Biochemist: The target is an HPt domain-containing protein from Arthrobacter: MPGADAAHRFAATYTRMLPARVERINQALDDGDDHQAMDAVLSLKISSAMVGALQMEQHCARLEDALARTDRTGAAAAGEDVTRHQAELEKVLRVPGNKLLPVQALDKEGCSTPNKTGTLESNQTH

The starting binder is a nanobody: QVQLQESGGGLVQAGGSLRLSCAASGSIISGDIVGWYRQAPGKQREFVAISQDGSTYYAGSVKGRFTISRDNAKNTVYLQMNSLEPEDTAVYYCNVAREAGDYWGQGTQVTVSA

Co-folded model of the target and the binder:
């Protein structure tokens, strides 16, 4: 079964949605709308974990934490890190052969954490 | 805009089963990514299962025990949870993701007692 094809589709969708997700985060932060900012950052954090974009996941986790504490300075700083890392991710994802792998979202033996990029791997065929 | 409401949570003994439902007020379309996520006390929300274009994907900790399904005609997403363990205790959230944005439900509590 095409487990690699499913992984490629998830990663491709992540890449397509990345600009809109980051823009939604930034717009919510600009509007001071913590509820929408929380929804938007959770969407990016979780999808980043699934595709192995672990640095983006960590930026999102810091933003999530800052929003939960009503720490506006921390939220602004984490939001800028998200935007900056978006550009780096897009460069990596456009190179043929560079693919994201979920390493933390898959509870598999021998999974490792890639640095700032990963490859998407799935052994789910359902 | 899509509004999501989860149901089917509750208290169950270890080894038991629960079936969660997520009713969407708007249409779920074939390009949407639908999924279930969970958040245990003191932890961050984590991926459980997703479905996109007929493909499904599970976190390793639930693979083989949980099954996601969707019925687009009923605008409903399901999560069948079998062989539940105390570590599955969490609030479970439904999510629908599309290019225009992501939509989250309010969550349903699942508590698995030893």
């Amino acid at each position: 079964m095409p487990g690699a094809d499913a992984a490629h589709r998830f990663a491709a969708t992540y890449t397509r949605m990345l600009p809109a997700r980051v823009e939604r985060i930034n717009q919510a932060l600009d509007d001071g709308d913590d509820h929408q900012a929380m929804d938007a950052v959770l969407s990016l954090k979780i999808s980043s974990a699934m595709v192995g974009a672990l640095q983006m996941e960590q930026h999102c986790a810091r933003l999530e934490d800052a929003l939960a504490r009503t720490d506006r300075t921390g939220a602004a700083a984490a939001g800028e890190d998200v935007t900056r890392h978006q550009a780096e991710l897009e460069k990596v994802l456009r190179v043929p052969g560079n693919k994201l792998l979920p390493v933390q979202a898959l509870d598999k033996e021998g999974c490792s954490t890639p640095n700032k990029t990963g490859t998407l791997e799935s052994n789910q065929t359902h | 805009q899509v509004q999501l409401q989860e149901s089917g949570g509750g208290l169950v003994q270890a080894g038991g089963s629960l079936r969660l439902s997520c009713a969407a007020s708007g249409s779920i379309i074939s390009g949407d990514i639908v999924g279930w996520y969970r958040q245990a006390p003191g932890k961050q929300r984590e991926f459980v299962a997703i479905s996109q274009d007929g493909s499904t994907y599970y976190a390793g900790s639930v693979k083989g025990r949980f099954t996601i399904s969707r019925d687009n005609a009923k605008n409903t997403v399901y999560l069948q949870m079998n062989s539940l363990e105390p570590e599955d205790t969490a609030v479970y959230y439904c999510n629908v993701a599309r290019e225009a944005g992501d939509y989250w439900g309010q969550g349903t509590q699942v508590t698995v007692s030893a």

How does it sit on the target?

Structural biologist: The structures and binding outcomes here are all computed predictions, not measurements. Numbering runs sequentially along each chain, without an antibody scheme.

The nanobody lies against a helical surface. Its framework residues Y37, R45 and W104 gather around target I46, and its F47 meets target M50. In CDR2, I50, Q52 and Y57 touch target F10, while S55 hydrogen bonds to target R9. In CDR3, D102 forms a salt bridge with target R21, a hydrogen bond to target S43 and a backbone hydrogen bond with target R24.

Biochemist: Is D102Y something I'd regret ordering, binding-wise?

Structural biologist: Probably; predicted binding gets far worse. Tyrosine puts a bulky, neutral ring where a small acid engages target R21, R24 and S43. The variant has no reliable placement on the target, so I can only infer that the added size or lost charge is responsible.

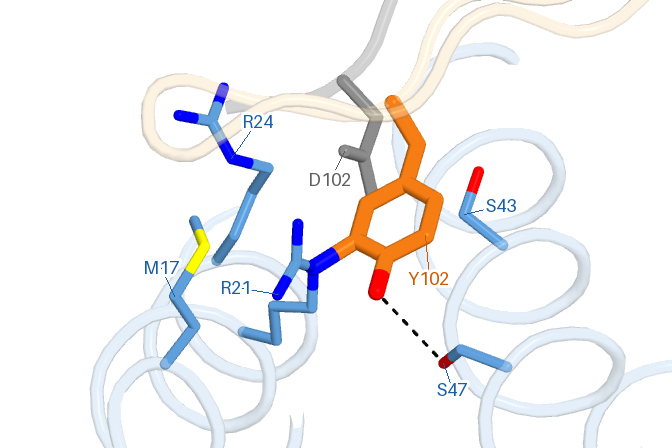
D102Y near target R21, R24 and S43, with the old side chain gray, the new one orange and target residues blue. Throughout, dashed lines are the polar contacts of just the one model drawn; the text follows the consensus of the predictions, so the two can differ.

Biochemist: Does binding rise after I50V?

Structural biologist: No, it is predicted to stay flat. Valine is a carbon shorter but still reaches target F10 and M50, which may be enough. The binder shifts, and its Q44 loses a hydrogen bond to target K45. The starting design remains the current lead.

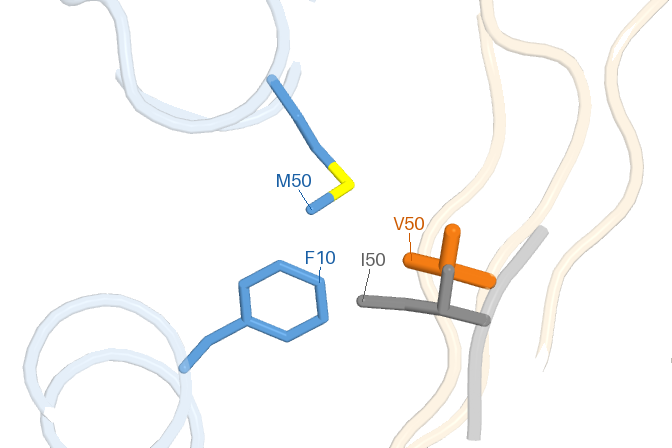
I50V beside target F10 and M50.

Biochemist: Is Q52L/G101D likely to make the binder stickier?

Structural biologist: No, the prediction is about unchanged. Leucine keeps glutamine's contact with target F10 and replaces its hydrogen bond to target T13 with packing. Binder position 101 goes from grazing target R24 to a backbone hydrogen bond with target R21. Other contacts come and go as the binder moves, perhaps cancelling out. Neither mutation is kept.

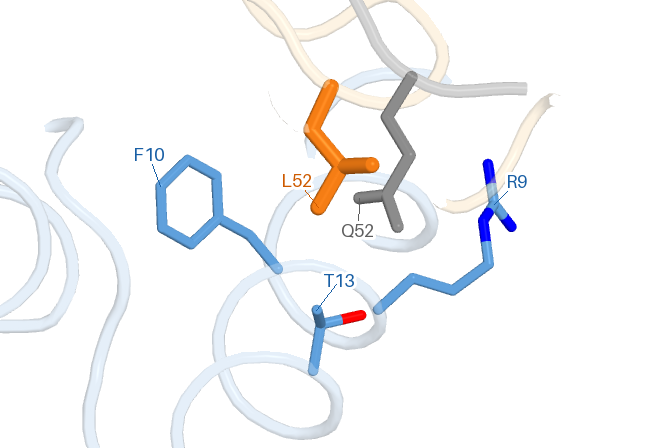
Q52L with target R9, F10 and T13.

Biochemist: Would I regret ordering S55I?

Structural biologist: No, predicted binding improves greatly. Serine's hydrogen bond to target R9 gives way to isoleucine lying against target P2, A6 and F10. These form a nonpolar patch, and covering it plausibly pays more than a hydrogen bond that water could also supply.

The whole binder resettles too. Its I33 reaches target M17 and its R45 pairs with target D39, while its D102 loses the salt bridge to target R21. This variant becomes the current lead.

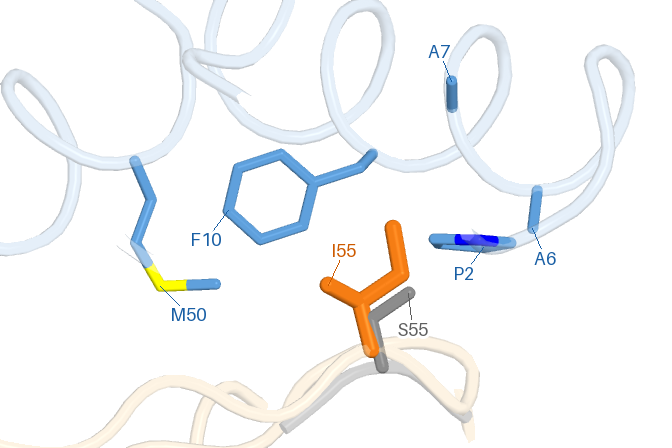
S55I with target P2, A6 and F10, the old binder overlaid on the new pose.

Biochemist: Tell me whether binding rises after I55V/A97Y.

Structural biologist: No, it falls steeply in the prediction, and no trustworthy pose emerges. Valine shortens the side chain covering target P2, A6 and F10. Tyrosine replaces a CDR3 alanine that just brushes target M17, R21 and S43, where a ring may not fit. Either mutation could be responsible, and both are dropped.

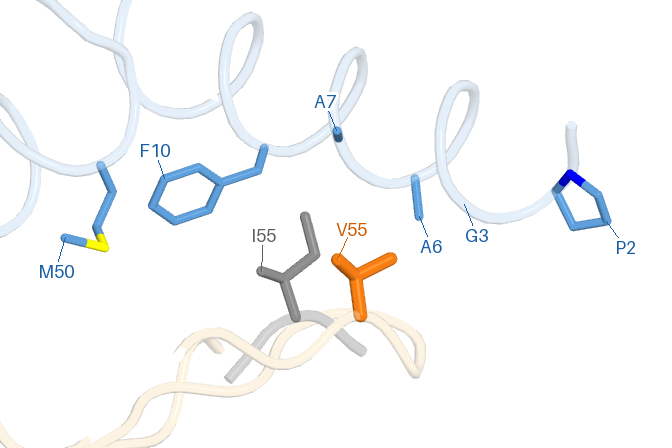
I55V near target P2, A6 and F10.

Biochemist: Is A97R likely to make it stickier?

Structural biologist: No, it is expected to be far less sticky, again without a dependable pose. Alanine's light touch on target M17, R21 and S43 need not mean there is spare room. Crowding would fit both this result and the tyrosine variant, and arginine also brings positive charge near target R21. The binder keeps A97.

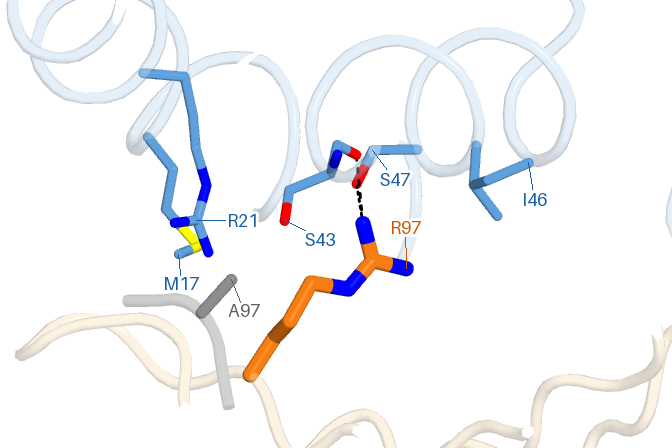
A97R with target M17, R21 and S43.

Biochemist: Is Q52F an order I'd regret?

Structural biologist: No, it improves predicted binding. Glutamine rests against target F10 and T13; phenylalanine keeps those and adds target R9. An aromatic ring probably suits the neighboring phenyl ring and arginine's long side chain.

With a shift in pose, binder D53 and D102 gain salt bridges to target R9 and R24, respectively. Binder I55 leaves target F10, and binder R98 loses a backbone hydrogen bond to target R24. Q52F joins S55I in the current lead.

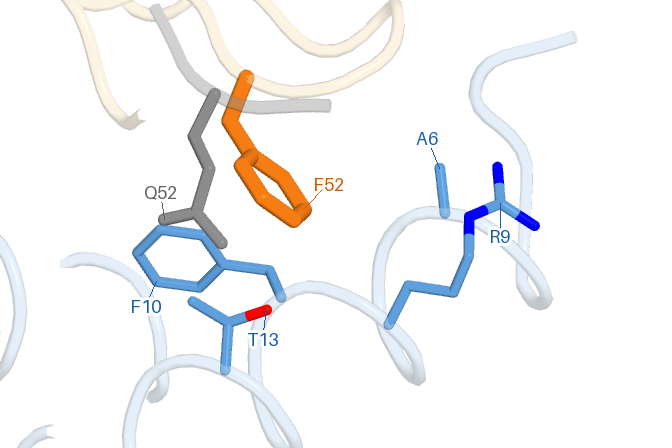
Q52F among target R9, F10 and T13.

Biochemist: Does binding go up with D53E?

Structural biologist: No, modelled binding stays level. The longer glutamate preserves the salt bridge to target R9 and also leans against that residue as the pose adjusts. Either acid seems to serve, and the binder retains D53.

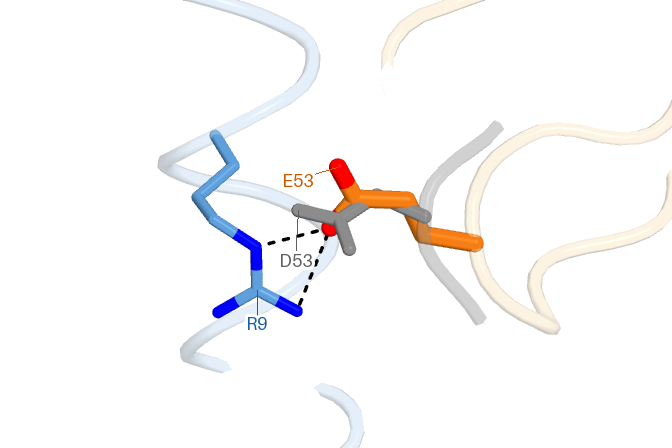
D53E beside target R9.

Biochemist: Should I expect a stickier binder from I33A/G54W?

Structural biologist: No, it is predicted to be much less sticky, with no convincing bound arrangement. Alanine removes most of the CDR1 side chain that meets target F10 and M17. Tryptophan adds a large ring at a flexible glycine close to target P2. Lost packing and crowding are both plausible, but I can't separate them. Neither mutation goes forward.

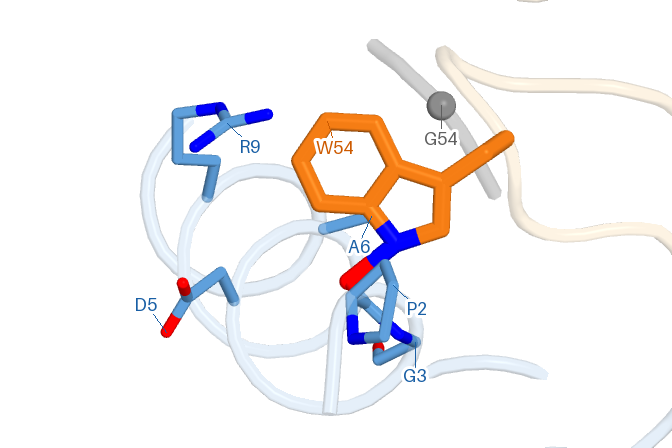
G54W near target P2, A6 and R9.

Biochemist: Would I be sorry I ordered I50W?

Structural biologist: Not really; predicted binding is about the same. Tryptophan retains isoleucine's contacts with target I46 and M50 and extends to target F10, while binder F47 picks up target M50. The site appears to accept a larger hydrophobic residue without rewarding it, so isoleucine stays.

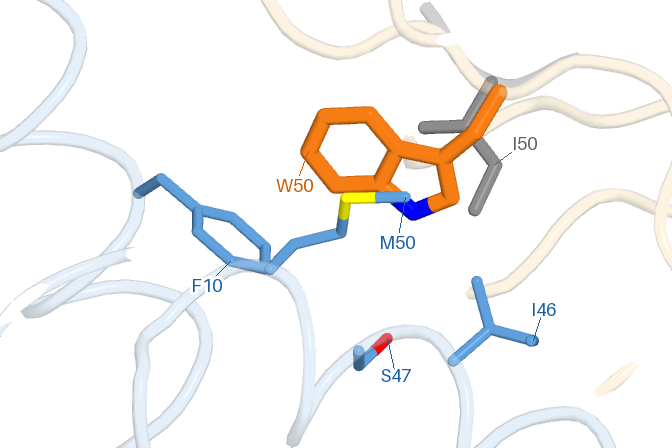
I50W with target F10, I46 and M50.

Biochemist: Does binding rise after Y57Q/D102S?

Structural biologist: No, computed binding drops sharply, and the binder's placement becomes uncertain. The mutations remove the ring resting on target M50 and the carboxylate that pairs with target R24 and hydrogen bonds to target S43. The earlier D102Y result makes the lost aspartate a suspect, though this pair doesn't isolate it. The current lead stands.

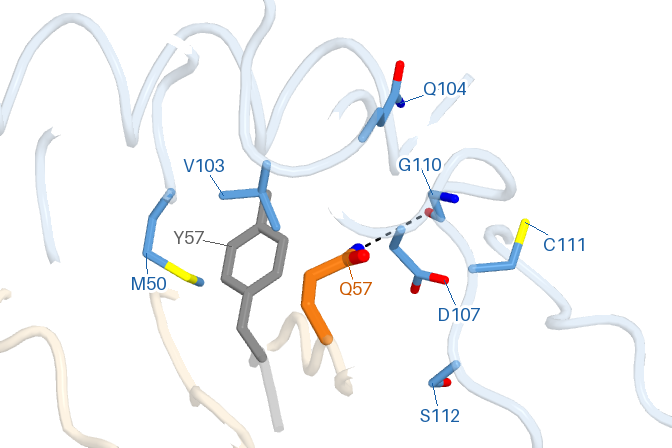
Y57Q near target M50, V103 and G110.

Biochemist: Is G31L/G54T likely to make it stickier toward the target?

Structural biologist: Yes, it is predicted to be stickier. In CDR1, a glycine that only skims target T13 becomes a leucine lying against target R9. In CDR2, threonine lightly touches target P2 and A6, much as glycine does P2. Leucine makes the more obvious contact, but replacing glycines may also steady the loops, so neither gets sole credit. Both enter the current lead.

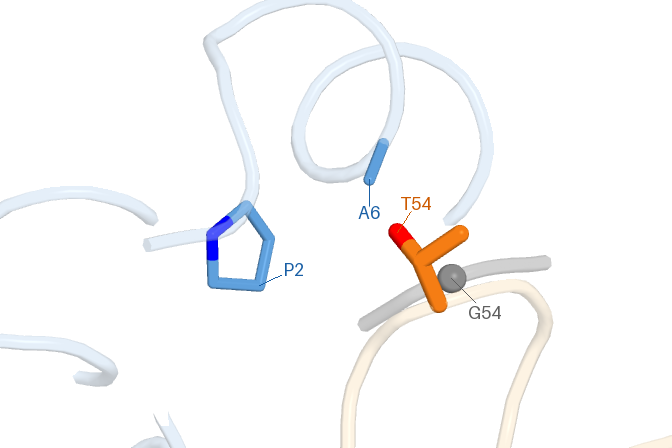
G54T beside target P2 and A6.

Biochemist: Is F52N/I55L something I'd regret?

Structural biologist: Probably; predicted binding is far weaker. Where phenylalanine spans target R9, F10 and T13, the small, polar asparagine holds only F10. Leucine, branched differently from isoleucine, leaves target A6 and scarcely reaches target M50. The binder shifts and gains contacts elsewhere, including its T54 against target A6, but these apparently can't replace the lost packing. Both mutations are discarded.

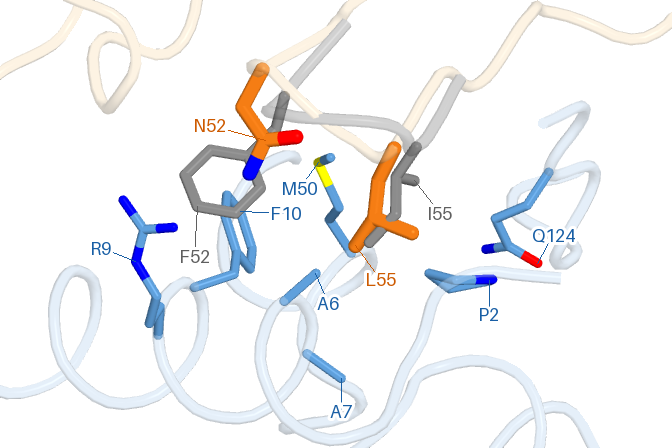
F52N and I55L with target A6, R9, F10 and M50.

Biochemist: On the current lead, does I50V raise binding?

Structural biologist: No, the prediction stays flat here too. The pose moves, and valine keeps target M50 but loses target I46. With valine, isoleucine and tryptophan all comparable, size seems to matter little at this position. The mutation isn't adopted.

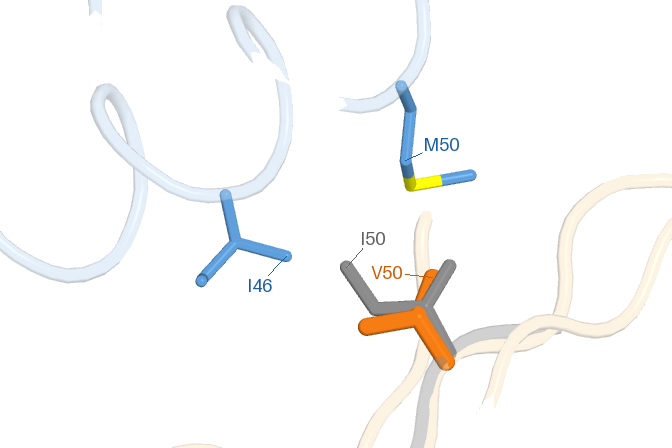
I50V beside target I46 and M50.

Biochemist: Is D53K likely to give a stickier binder?

Structural biologist: No, it is expected to be less sticky. Lysine still touches target R9 in a shifted pose, but the salt bridge is gone and like charges now sit together. Since glutamate is tolerated, charge is the likeliest explanation. Aspartate stays.

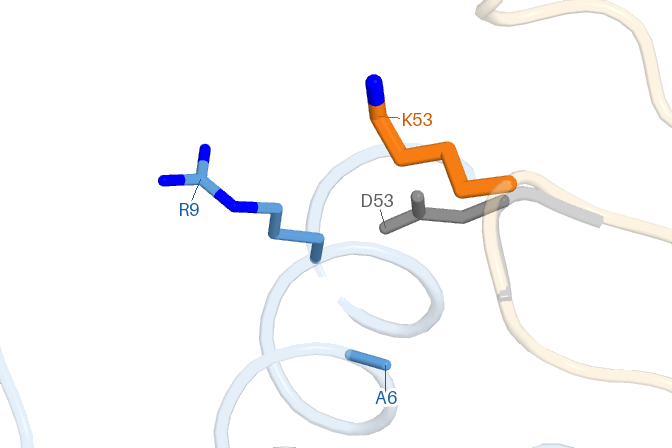
D53K with target A6 and R9.

Biochemist: Would I regret ordering L31E?

Structural biologist: Not really; computed binding hardly changes. Leucine's packing against target R9 disappears, and glutamate only grazes target T13 and R16, forming no salt bridge. That suggests the leucine contact is dispensable, and that the earlier gain may come from G54T or from replacing glycine as such. The current lead keeps L31.

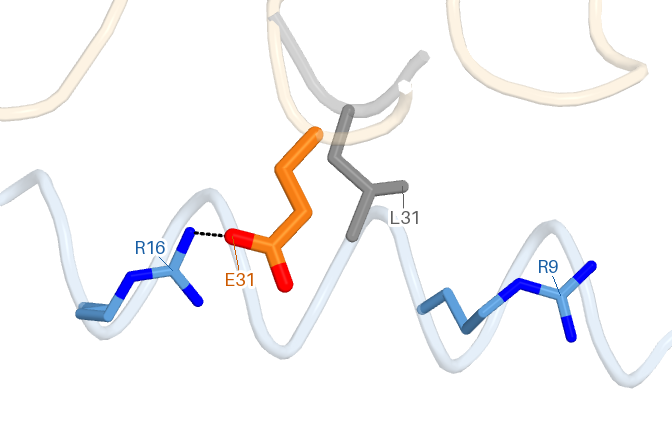
L31E near target R9 and R16.

Biochemist: Tell me whether binding rises after Y58P/D102L.

Structural biologist: No, it is predicted to fall a long way. Leucine settles against target R24, A40 and S43 but cannot make aspartate's hydrogen bond to that serine. Proline contacts target C111, whereas tyrosine just brushes target T117. A greasy residue in a polar site could be costly, as could proline distorting the end of CDR2. Neither is retained.

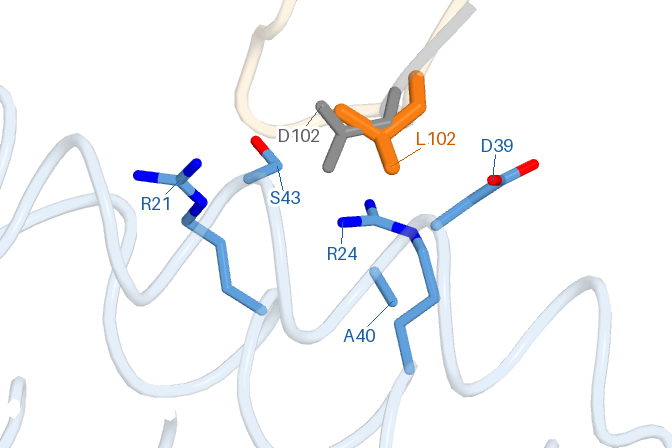
D102L with target R24, A40 and S43.

Biochemist: Is Y58E/G101A likely to make it stickier?

Structural biologist: No, it is modelled as far less sticky. The original tyrosine and glycine only skim target T117 and R24, respectively, and their replacements make no lasting contact. Those local changes don't explain so large a drop. The effect may be indirect, since the binder moves, its I33 leaves target M17 and its E99 loses a backbone hydrogen bond to target R24. The current lead is unchanged.

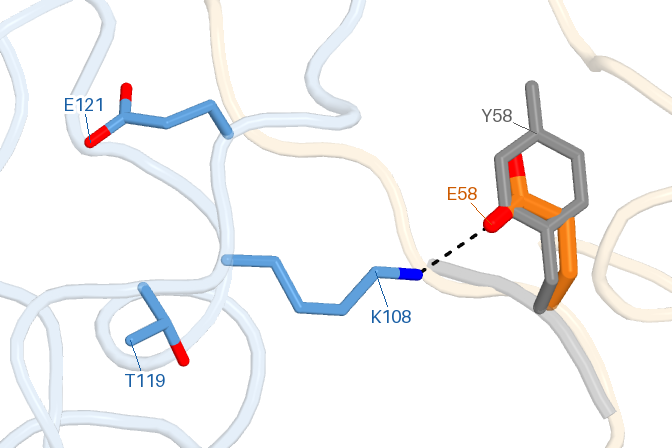
Y58E with target K108, T119 and E121.

Biochemist: Is Y57T an order I'd regret?

Structural biologist: Not really; predicted binding holds steady. Threonine meets target M50 as tyrosine does, and binder D102 regains its salt bridge to target R21. The ring seems unnecessary for that packing, but the mutation isn't carried forward.

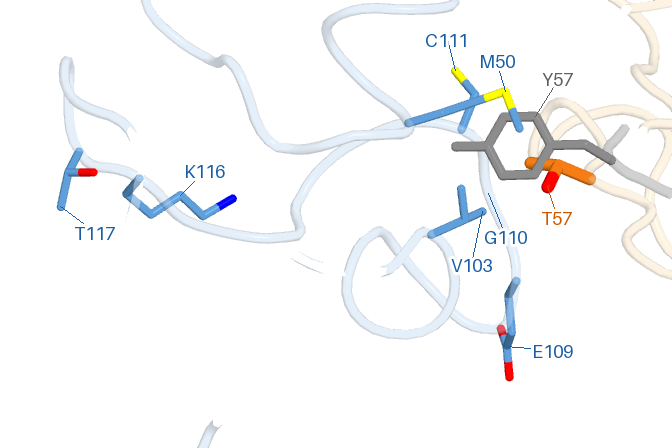
Y57T near target M50, V103 and G110.

Biochemist: Which design comes out best overall?

Structural biologist: The one carrying G31L/Q52F/G54T/S55I: QVQLQESGGGLVQAGGSLRLSCAASGSIISLDIVGWYRQAPGKQREFVAISFDTITYYAGSVKGRFTISRDNAKNTVYLQMNSLEPEDTAVYYCNVAREAGDYWGQGTQVTVSA

Its predicted binding is far better than the starting design's, and its interface is modelled with confidence.

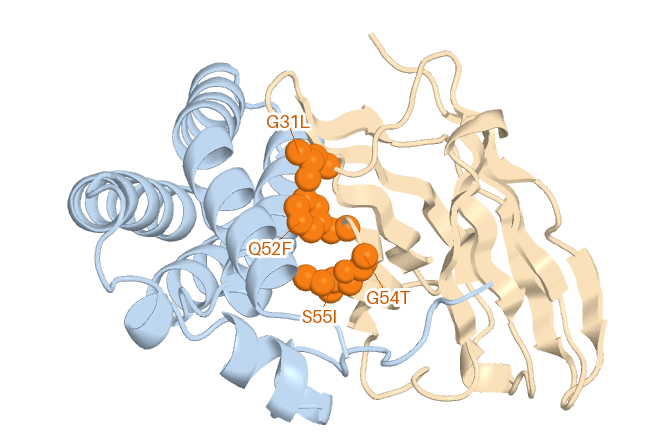
The whole final complex, with the target pale blue, the binder pale orange and side chains that differ from the start as orange spheres.

Biochemist: So what does this target want from a binder?

Structural biologist: The predictions favor nonpolar packing along the target's N-terminal helix: isoleucine at binder position 55 against target A6, and an aromatic ring at binder position 52 across target R9, F10 and T13. They also favor an acid at binder position 53 to pair with target R9, and aspartate at binder position 102, by target S43 and the nearby arginines. G31L and G54T help as a pair, though leucine itself looks replaceable.

Binder I33 covers target F10 and M17, binder Y37 and F47 cover target I46, and binder R45 and E99 pair with target D39 and R16, although no variant tests those residues alone. Near target M50 there is latitude: binder position 50 accepts small or large hydrophobic residues, and position 57 accepts threonine.

The predictions argue against positive charge at binder position 53, bulk at 97 and giving up the aspartate at 102. With less certainty, because the mutations come in pairs, they also discourage shrinking the binder's I33, putting tryptophan at its position 54 or replacing its Y58.